The target was an alpha/beta hydrolase from Nocardia, or possibly one domain of it.

Target sequence: MLALAAATSYTGADDRPDFAAPIYPPTWHEYRVPADAPPLFLCFAAEDPGDGVLEGNLALHRAWRAADAPVELHAYERGGHGFAERAMGLPCDTWMDRYLDWVRMHGF

Starting 71-residue minibinder: MEPFLDISVSESDVRVERTIDRGEYEVQFLTVTHKGVIYRVLRLRKKNSKREFFLLLWSEEEPPFLRLRIN

Folding the sequences together gives this model.
């Protein structure tokens, strides 16, 4: 069962994460995005059978964009839910390279 | 604001499934058990630093927000 990503709630600067990188999170929630929202990395497969995965990830990306907060999205066509845990033989296998490139770009 | 789920476990609650060297980072795939709940987690460790980051890849339950500490 996939959990919600870390960056959609925090109560102050001391509990604000440096970044968030939810991988194929299933979510339909409304998001309150603070003006100082941490950078967000999103990654999912469009064929993921979890209904909240496709719509939720698109909504997260849109919400970060609307708040003018840093966000990157990788939407792979195929891979299914849990593609990050194993080699699929698909383009989604490169997700970790994209994540690490993003981490390096931000200097985390 | 949505609540946090803070998880603190000991090394005995962590199984390292796989370790990958990615240059300045070491990446580990972990199975973490906390209060009988299984989490599949990616640990990113920055070499020559105390910095580490956790990503939740899968869990048996749906926490709204996860912060993990391994002692």
């Amino acid at each position: 069962m996939l959990a919600l990503a870390a960056a959609t709630s925090y109560t102050g600067a001391d509990d604000r994460p440096d970044f968030a990188a939810p991988i194929y999170p299933p979510t339909w929630h409304e998001y309150r995005v603070p003006a100082d929202a941490p950078p967000l990395f999103l990654c999912f497969a469009a064929e993921d059978p979890g209904d909240g995965v496709l719509e939720g990830n698109l909504a997260l990306h849109r919400a970060w964009r609307a708040a003018d907060a840093p966000v990157e999205l990788h939407a792979y066509e195929r891979g299914g839910h849990g593609f990050a845990e194993r080699a699929m033989g698909l383009p989604c296998d490169t997700w970790m390279d994209r994540y690490l490139d993003w981490v390096r770009m931000h200097g985390f | 604001m949505e609540p946090f789920l803070d998880i603190s476990v000991s090394e005995s609650d962590v199984r390292v499934e796989r370790t990958i060297d990615r240059g300045e980072y070491e990446v580990q795939f972990l199975t973490v058990t906390h209060k009988g709940v299984i989490y599949r987690v990616l640990r990113l460790r920055k070499k020559n630093s105390k910095r580490e980051f956790f990503l939740l890849l899968w869990s048996e339950e749906e926490p709204p927000f996860l912060r993990l500490r391994i002692n």

The site comprised the target's helical surface from Trp95 to Arg104, its terminal Phe108, the nearby Glu85 and loops around Asp18 to Tyr24. The binder met it mainly with beta-strand side chains. All structures and binding outcomes here were predictions, with no experimental measurement behind them.

## Variant 1: M1Q and S8T

On a first pass, M1Q with S8T seemed neutral for predicted binding. Neither binder position held a steady contact before or after, and the starting design remained the best so far.

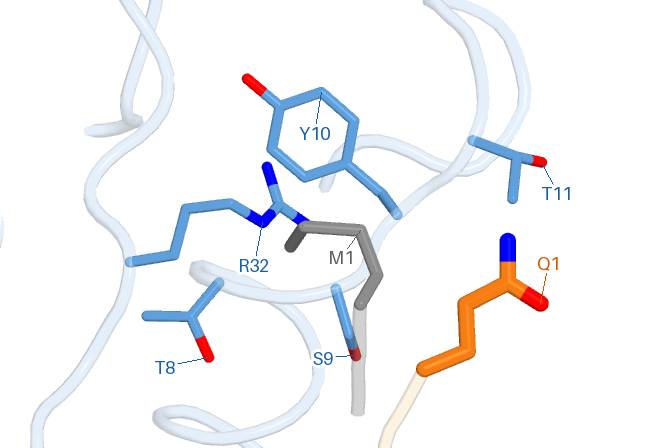
M1Q near target Thr8, Ser9 and Arg32, with the old side chain gray, the new one orange and target residues blue. Each close-up shows one of several predicted models, with close polar atoms joined by dashes; the discussion ignores those that don't recur across predictions.

## Variant 2: E2D and L55A

E2D with L55A left the binder about equally potent in prediction. Binder Leu55 had lain against target Ala21, Ile23, Trp95 and Tyr99, whereas alanine only grazed Ala21. Position 2 stayed marginal. New nonpolar contacts in the shifted pose may have compensated.

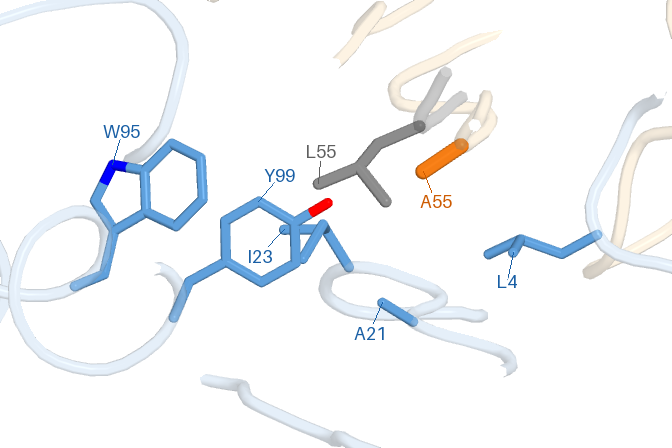
L55A with target Ala21, Ile23, Trp95 and Tyr99.

## Variant 3: P3R and L66F

With P3R and L66F, computed affinity was neither raised nor lowered appreciably. Binder Pro3 had only brushed target Ser9, and neither new side chain found a lasting partner.

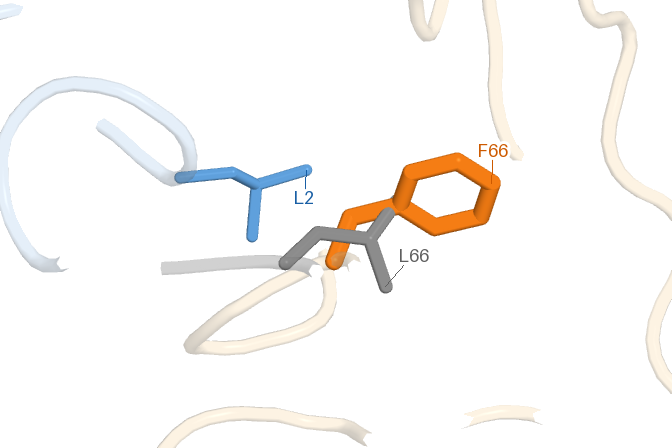
L66F near target Leu2.

## Variant 4: R22K and E60D

R22K with E60D appeared neutral for modelled binding. Binder Lys22 kept arginine's salt bridge to target Asp97 and its contact with Leu100, but lost Met96 and the backbone hydrogen bond to Arg104. The retained charge may have sufficed. Position 60 gave up only a faint contact.

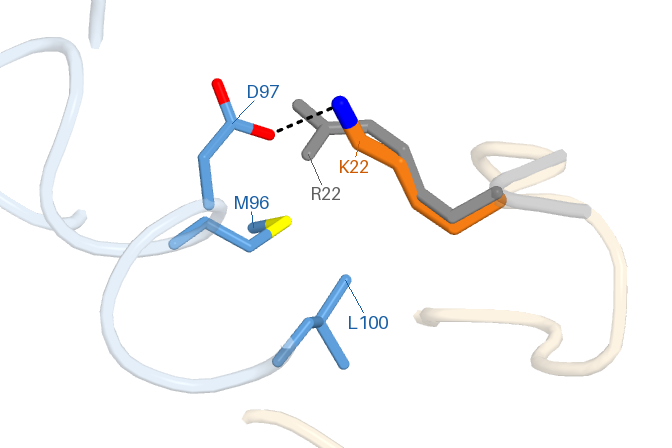
R22K with target Met96, Asp97 and Leu100.

## Variant 5: R22K and E62D

R22K with E62D left predicted potency essentially unchanged. Lysine again paired with target Asp97 and rested against Leu100, while binder Asp62 reached target Met1 without evident benefit.

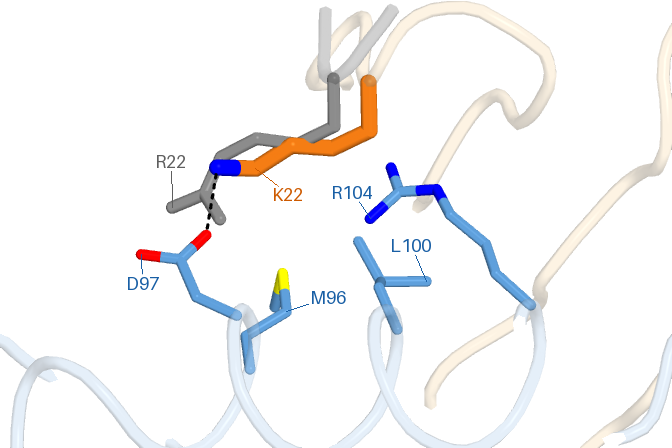
R22K with target Met96, Asp97, Leu100 and Arg104.

## Variant 6: M1W and I20M

For M1W with I20M, expected affinity stayed level. Binder Met20 gained a contact with target Met96, but Trp1 found no partner, and binder Leu57 lost its backbone hydrogen bond to target Tyr24.

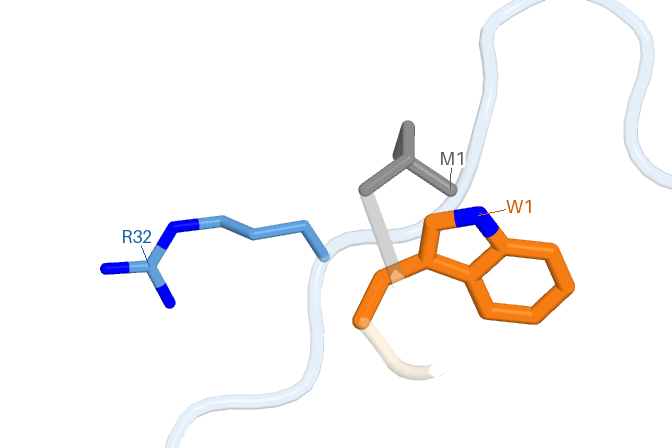
M1W near target Arg32, with the old binder laid onto the new pose.

## Variant 7: E2P and E60P

E2P with E60P seemed not to affect predicted binding. Both glutamates lay in binder loops and scarcely met the target, and neither proline engaged it, so little was apparently at stake.

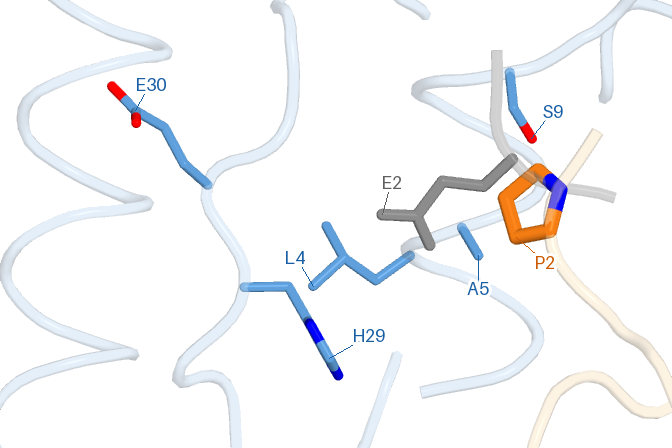
E2P near target Ser9, His29 and Glu30.

## Variant 8: R22K and L42V

R22K with L42V gave a binder of similar computed potency. Lysine preserved the bridge to target Asp97. Binder Leu42 had leaned on target Trp95, and the shorter valine only skimmed Trp95 and Met96, a loss that seemed tolerable.

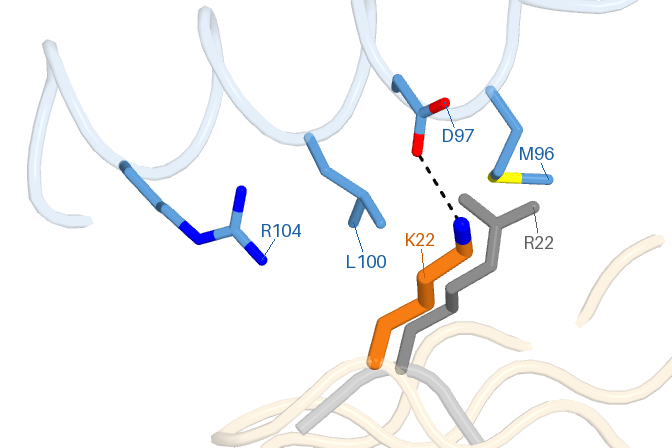
R22K with target Met96, Asp97, Leu100 and Arg104.

## Variant 9: F4I and R22P

With F4I and R22P, predicted affinity was lowered. Binder Pro22 still touched target Leu100 but could not pair with Asp97, and binder Glu24 lost its salt bridge to target Arg104. Proline also lacks the backbone NH with which strands pair. Position 4 stayed peripheral, making R22P the likelier cause, and neither change was kept.

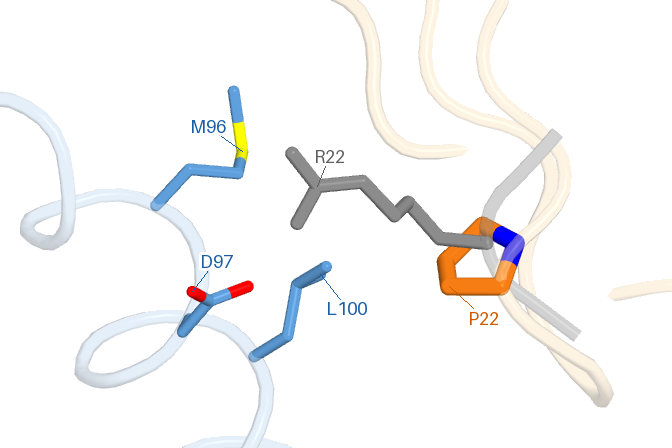
R22P with target Met96, Asp97 and Leu100.

## Variant 10: R40Y and K46H

R40Y with K46H seemed to hurt modelled binding. Binder Tyr40 lay against target Glu85 but lacked arginine's salt bridge to it, and binder His46 did not reproduce lysine's hydrogen bond to the backbone of target Phe108. Either loss could have been responsible, and both changes were dropped.

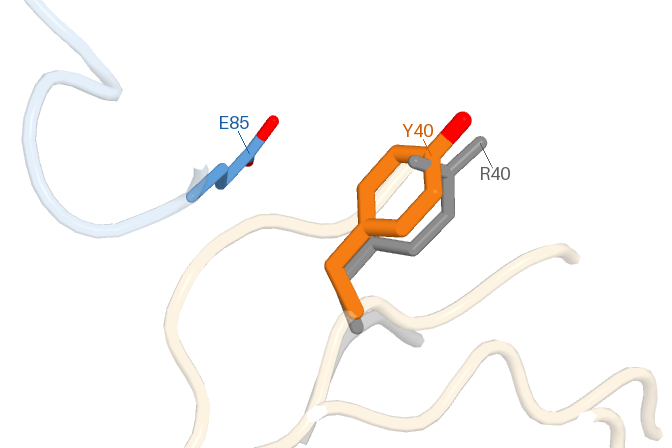
R40Y with target Glu85.

## Variant 11: E60D and E62D

E60D with E62D left expected potency much as it was. Both changes shortened acidic side chains in a binder loop, and only a fleeting contact with target Met1 disappeared.

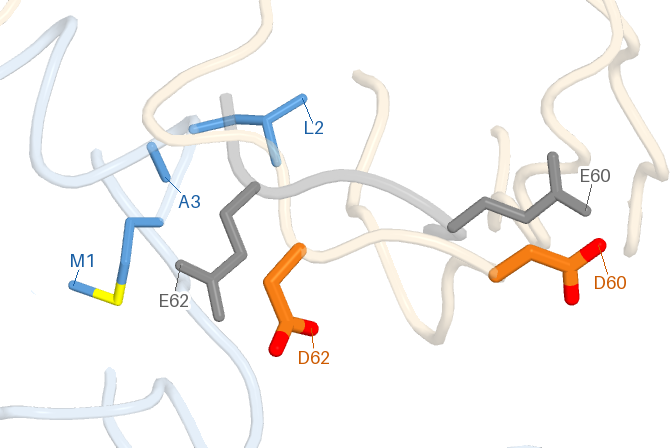
E60D and E62D near target Met1, Leu2 and Ala3.

## Variant 12: Y25F and L66V

For Y25F with L66V, computed affinity neither rose nor fell noticeably. Without its hydroxyl, binder residue 25 lost the hydrogen bond to the backbone of target Phe108, but its ring now met Leu100 and Arg104 as well as Val103, perhaps an even trade. Binder Val66 reached target Ala7.

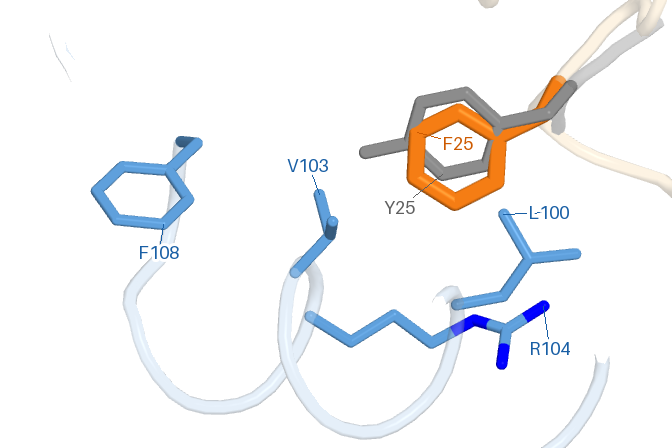
Y25F with target Leu100, Val103, Arg104 and Phe108.

## Variant 13: L55A and E61Q

L55A with E61Q appeared neutral for predicted binding. Alanine again withdrew from the target's hydrophobic patch, and Gln61 made no steady contact. The contacts did not explain why this cost so little. The starting design was still the best so far.

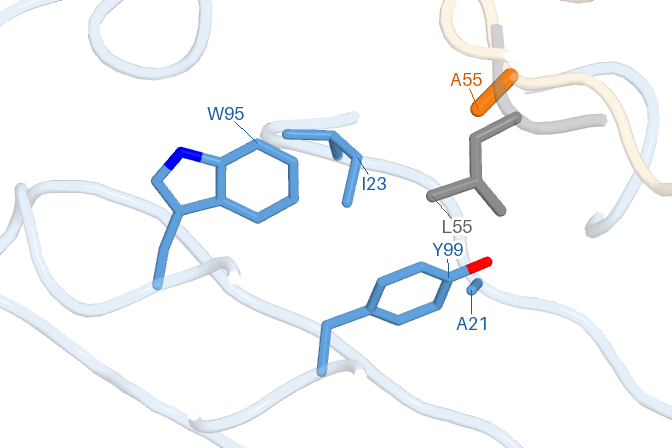
L55A with target Ala21, Ile23, Trp95 and Tyr99.

## Variant 14: L55M and L66A

L55M with L66A rendered the binder far more potent in prediction. Binder Met55 met the same target residues as leucine had (Ala21, Ile23, Trp95 and Tyr99), while Ala66 lightly touched target Ala5 and Ala6, where leucine had held no steady contact.

Flexible methionine may have fitted the patch better, or the small alanine may have let its strand approach the target's N-terminal segment. The pose shifted, but the contacts did not account for so large a gain, and neither change was isolated. Both were carried forward in the new best design so far.

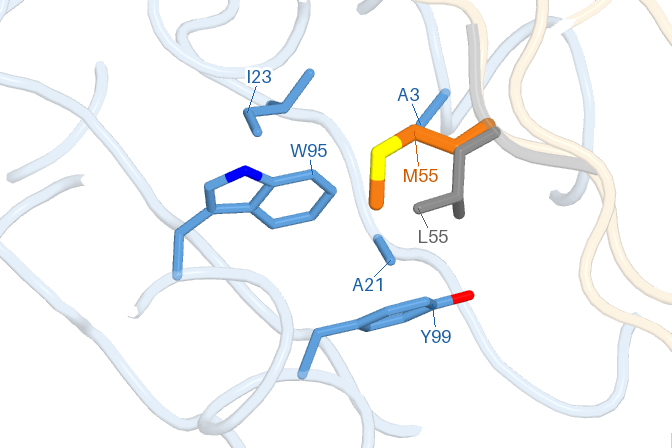
L55M with target Ala21, Ile23, Trp95 and Tyr99.

## Variant 15: E2P and L44I

With E2P and L44I, modelled affinity fell below that of the best design so far. Binder Leu44 had spanned target Tyr99, Leu100 and Val103, whereas isoleucine, which branches nearer the backbone, reached only Tyr99. Binder Lys46 also lost its hydrogen bond to target Phe108. Position 2 made no steady contact and had tolerated proline earlier, so L44I was the probable cause. Neither change was retained.

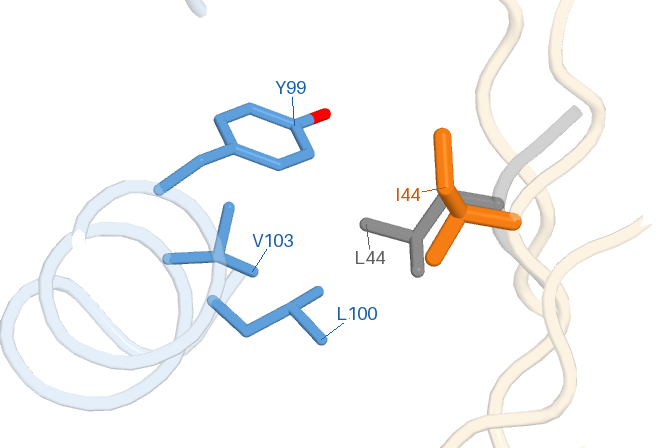
L44I with target Tyr99, Leu100 and Val103.

## Variant 16: F29Y and E60P

F29Y with E60P seemed to help predicted binding. Binder Phe29 had rested on target Met96, whereas tyrosine hydrogen-bonded to the backbone of Ala84, presumably through its added hydroxyl. In the shifted pose, binder Leu42 moved from target Trp95 to Met96. Pro60 made no steady contact, so the new hydrogen bond was a plausible explanation, although loop stiffening could have contributed. The variant became the best design so far.

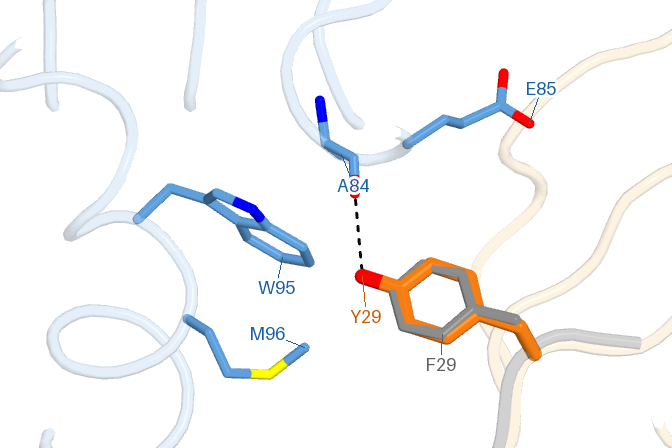
F29Y with target Ala84, Glu85, Trp95 and Met96.

## Variant 17: P3Q and R22Y

P3Q with R22Y made the binder less potent, as computed, than the best design so far. Binder Tyr22 covered target Met96 and Leu100 but forfeited the bridge to Asp97, and Gln3 lost proline's contact with target Leu2. Lost charge at position 22 fitted the earlier lysine and proline results, though P3Q may have shared the cost. Both changes were discarded.

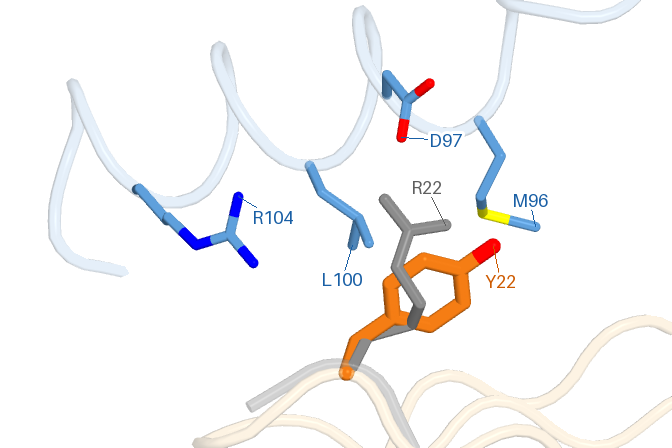
R22Y with target Met96, Asp97, Leu100 and Arg104.

## Variant 18: P3Q and L57M

For P3Q with L57M, predicted affinity was lowered. Binder Met57 added target Ile23 and Ala84 to leucine's contact with Glu85, while Gln3 again lost target Leu2. The recurrence cast suspicion on P3Q, but it was never tested alone, and the pair was not kept.

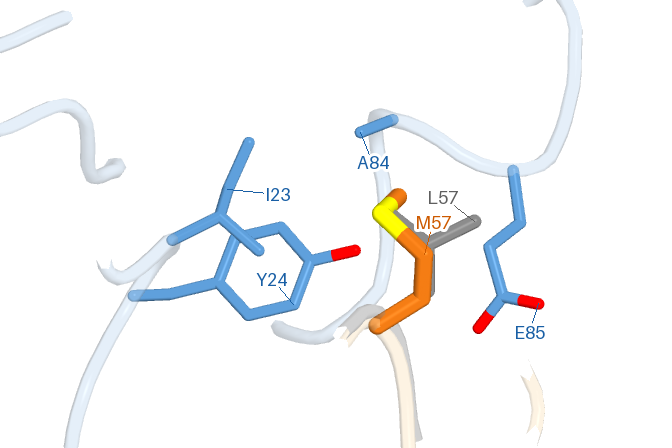
L57M with target Ile23, Tyr24, Ala84 and Glu85.

## The final design and its interface

The best design overall was variant 16, carrying F29Y, L55M, E60P and L66A. It was predicted to bind far better than the starting design, with a confidently modelled interface.

Final sequence: MEPFLDISVSESDVRVERTIDRGEYEVQYLTVTHKGVIYRVLRLRKKNSKREFFMLLWSPEEPPFARLRIN

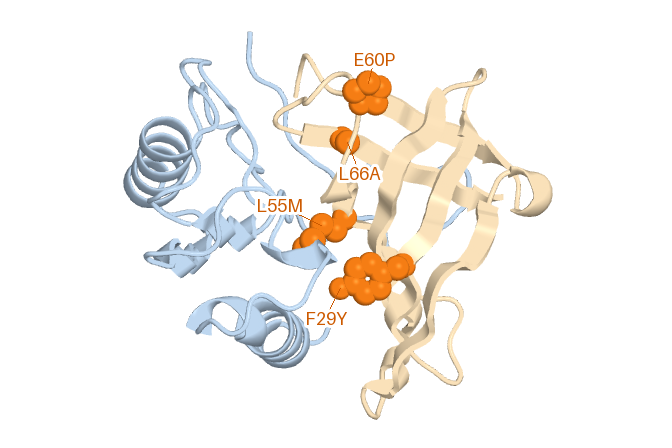
The whole final complex, with the target pale blue, the binder pale orange and side chains that differ from the start as orange spheres.

The predictions favored a hydrophobic center bordered by charged and polar anchors. At the center, binder Leu44 spanned target Tyr99, Leu100 and Val103, and Met55 met the patch around Trp95. Binder Val27 and Leu42 covered target Met96, and an aromatic ring at position 25 lay against Val103. Binder Phe53 and Phe65 contacted the target's N-terminal loops, where a small Ala66 formed a backbone hydrogen bond with target Ala6.

At the border, the predictions favored arginine or lysine at binder position 22 facing target Asp97, and Arg40 facing Glu85. Binder Tyr29 and Lys46 hydrogen-bonded to the target backbone at Ala84 and Phe108, respectively. Binder Arg51 and Arg69 paired with target Asp18 and Asp15, though neither was varied.

Because changes came in pairs, the cautions remained inferences. The predictions argued against removing the positive charge at position 22, replacing Arg40 and Lys46 together, placing isoleucine at 44, or exchanging Pro3 for glutamine once it touched the target. Changes at binder positions 1, 2 and 60 to 62 appeared largely tolerated.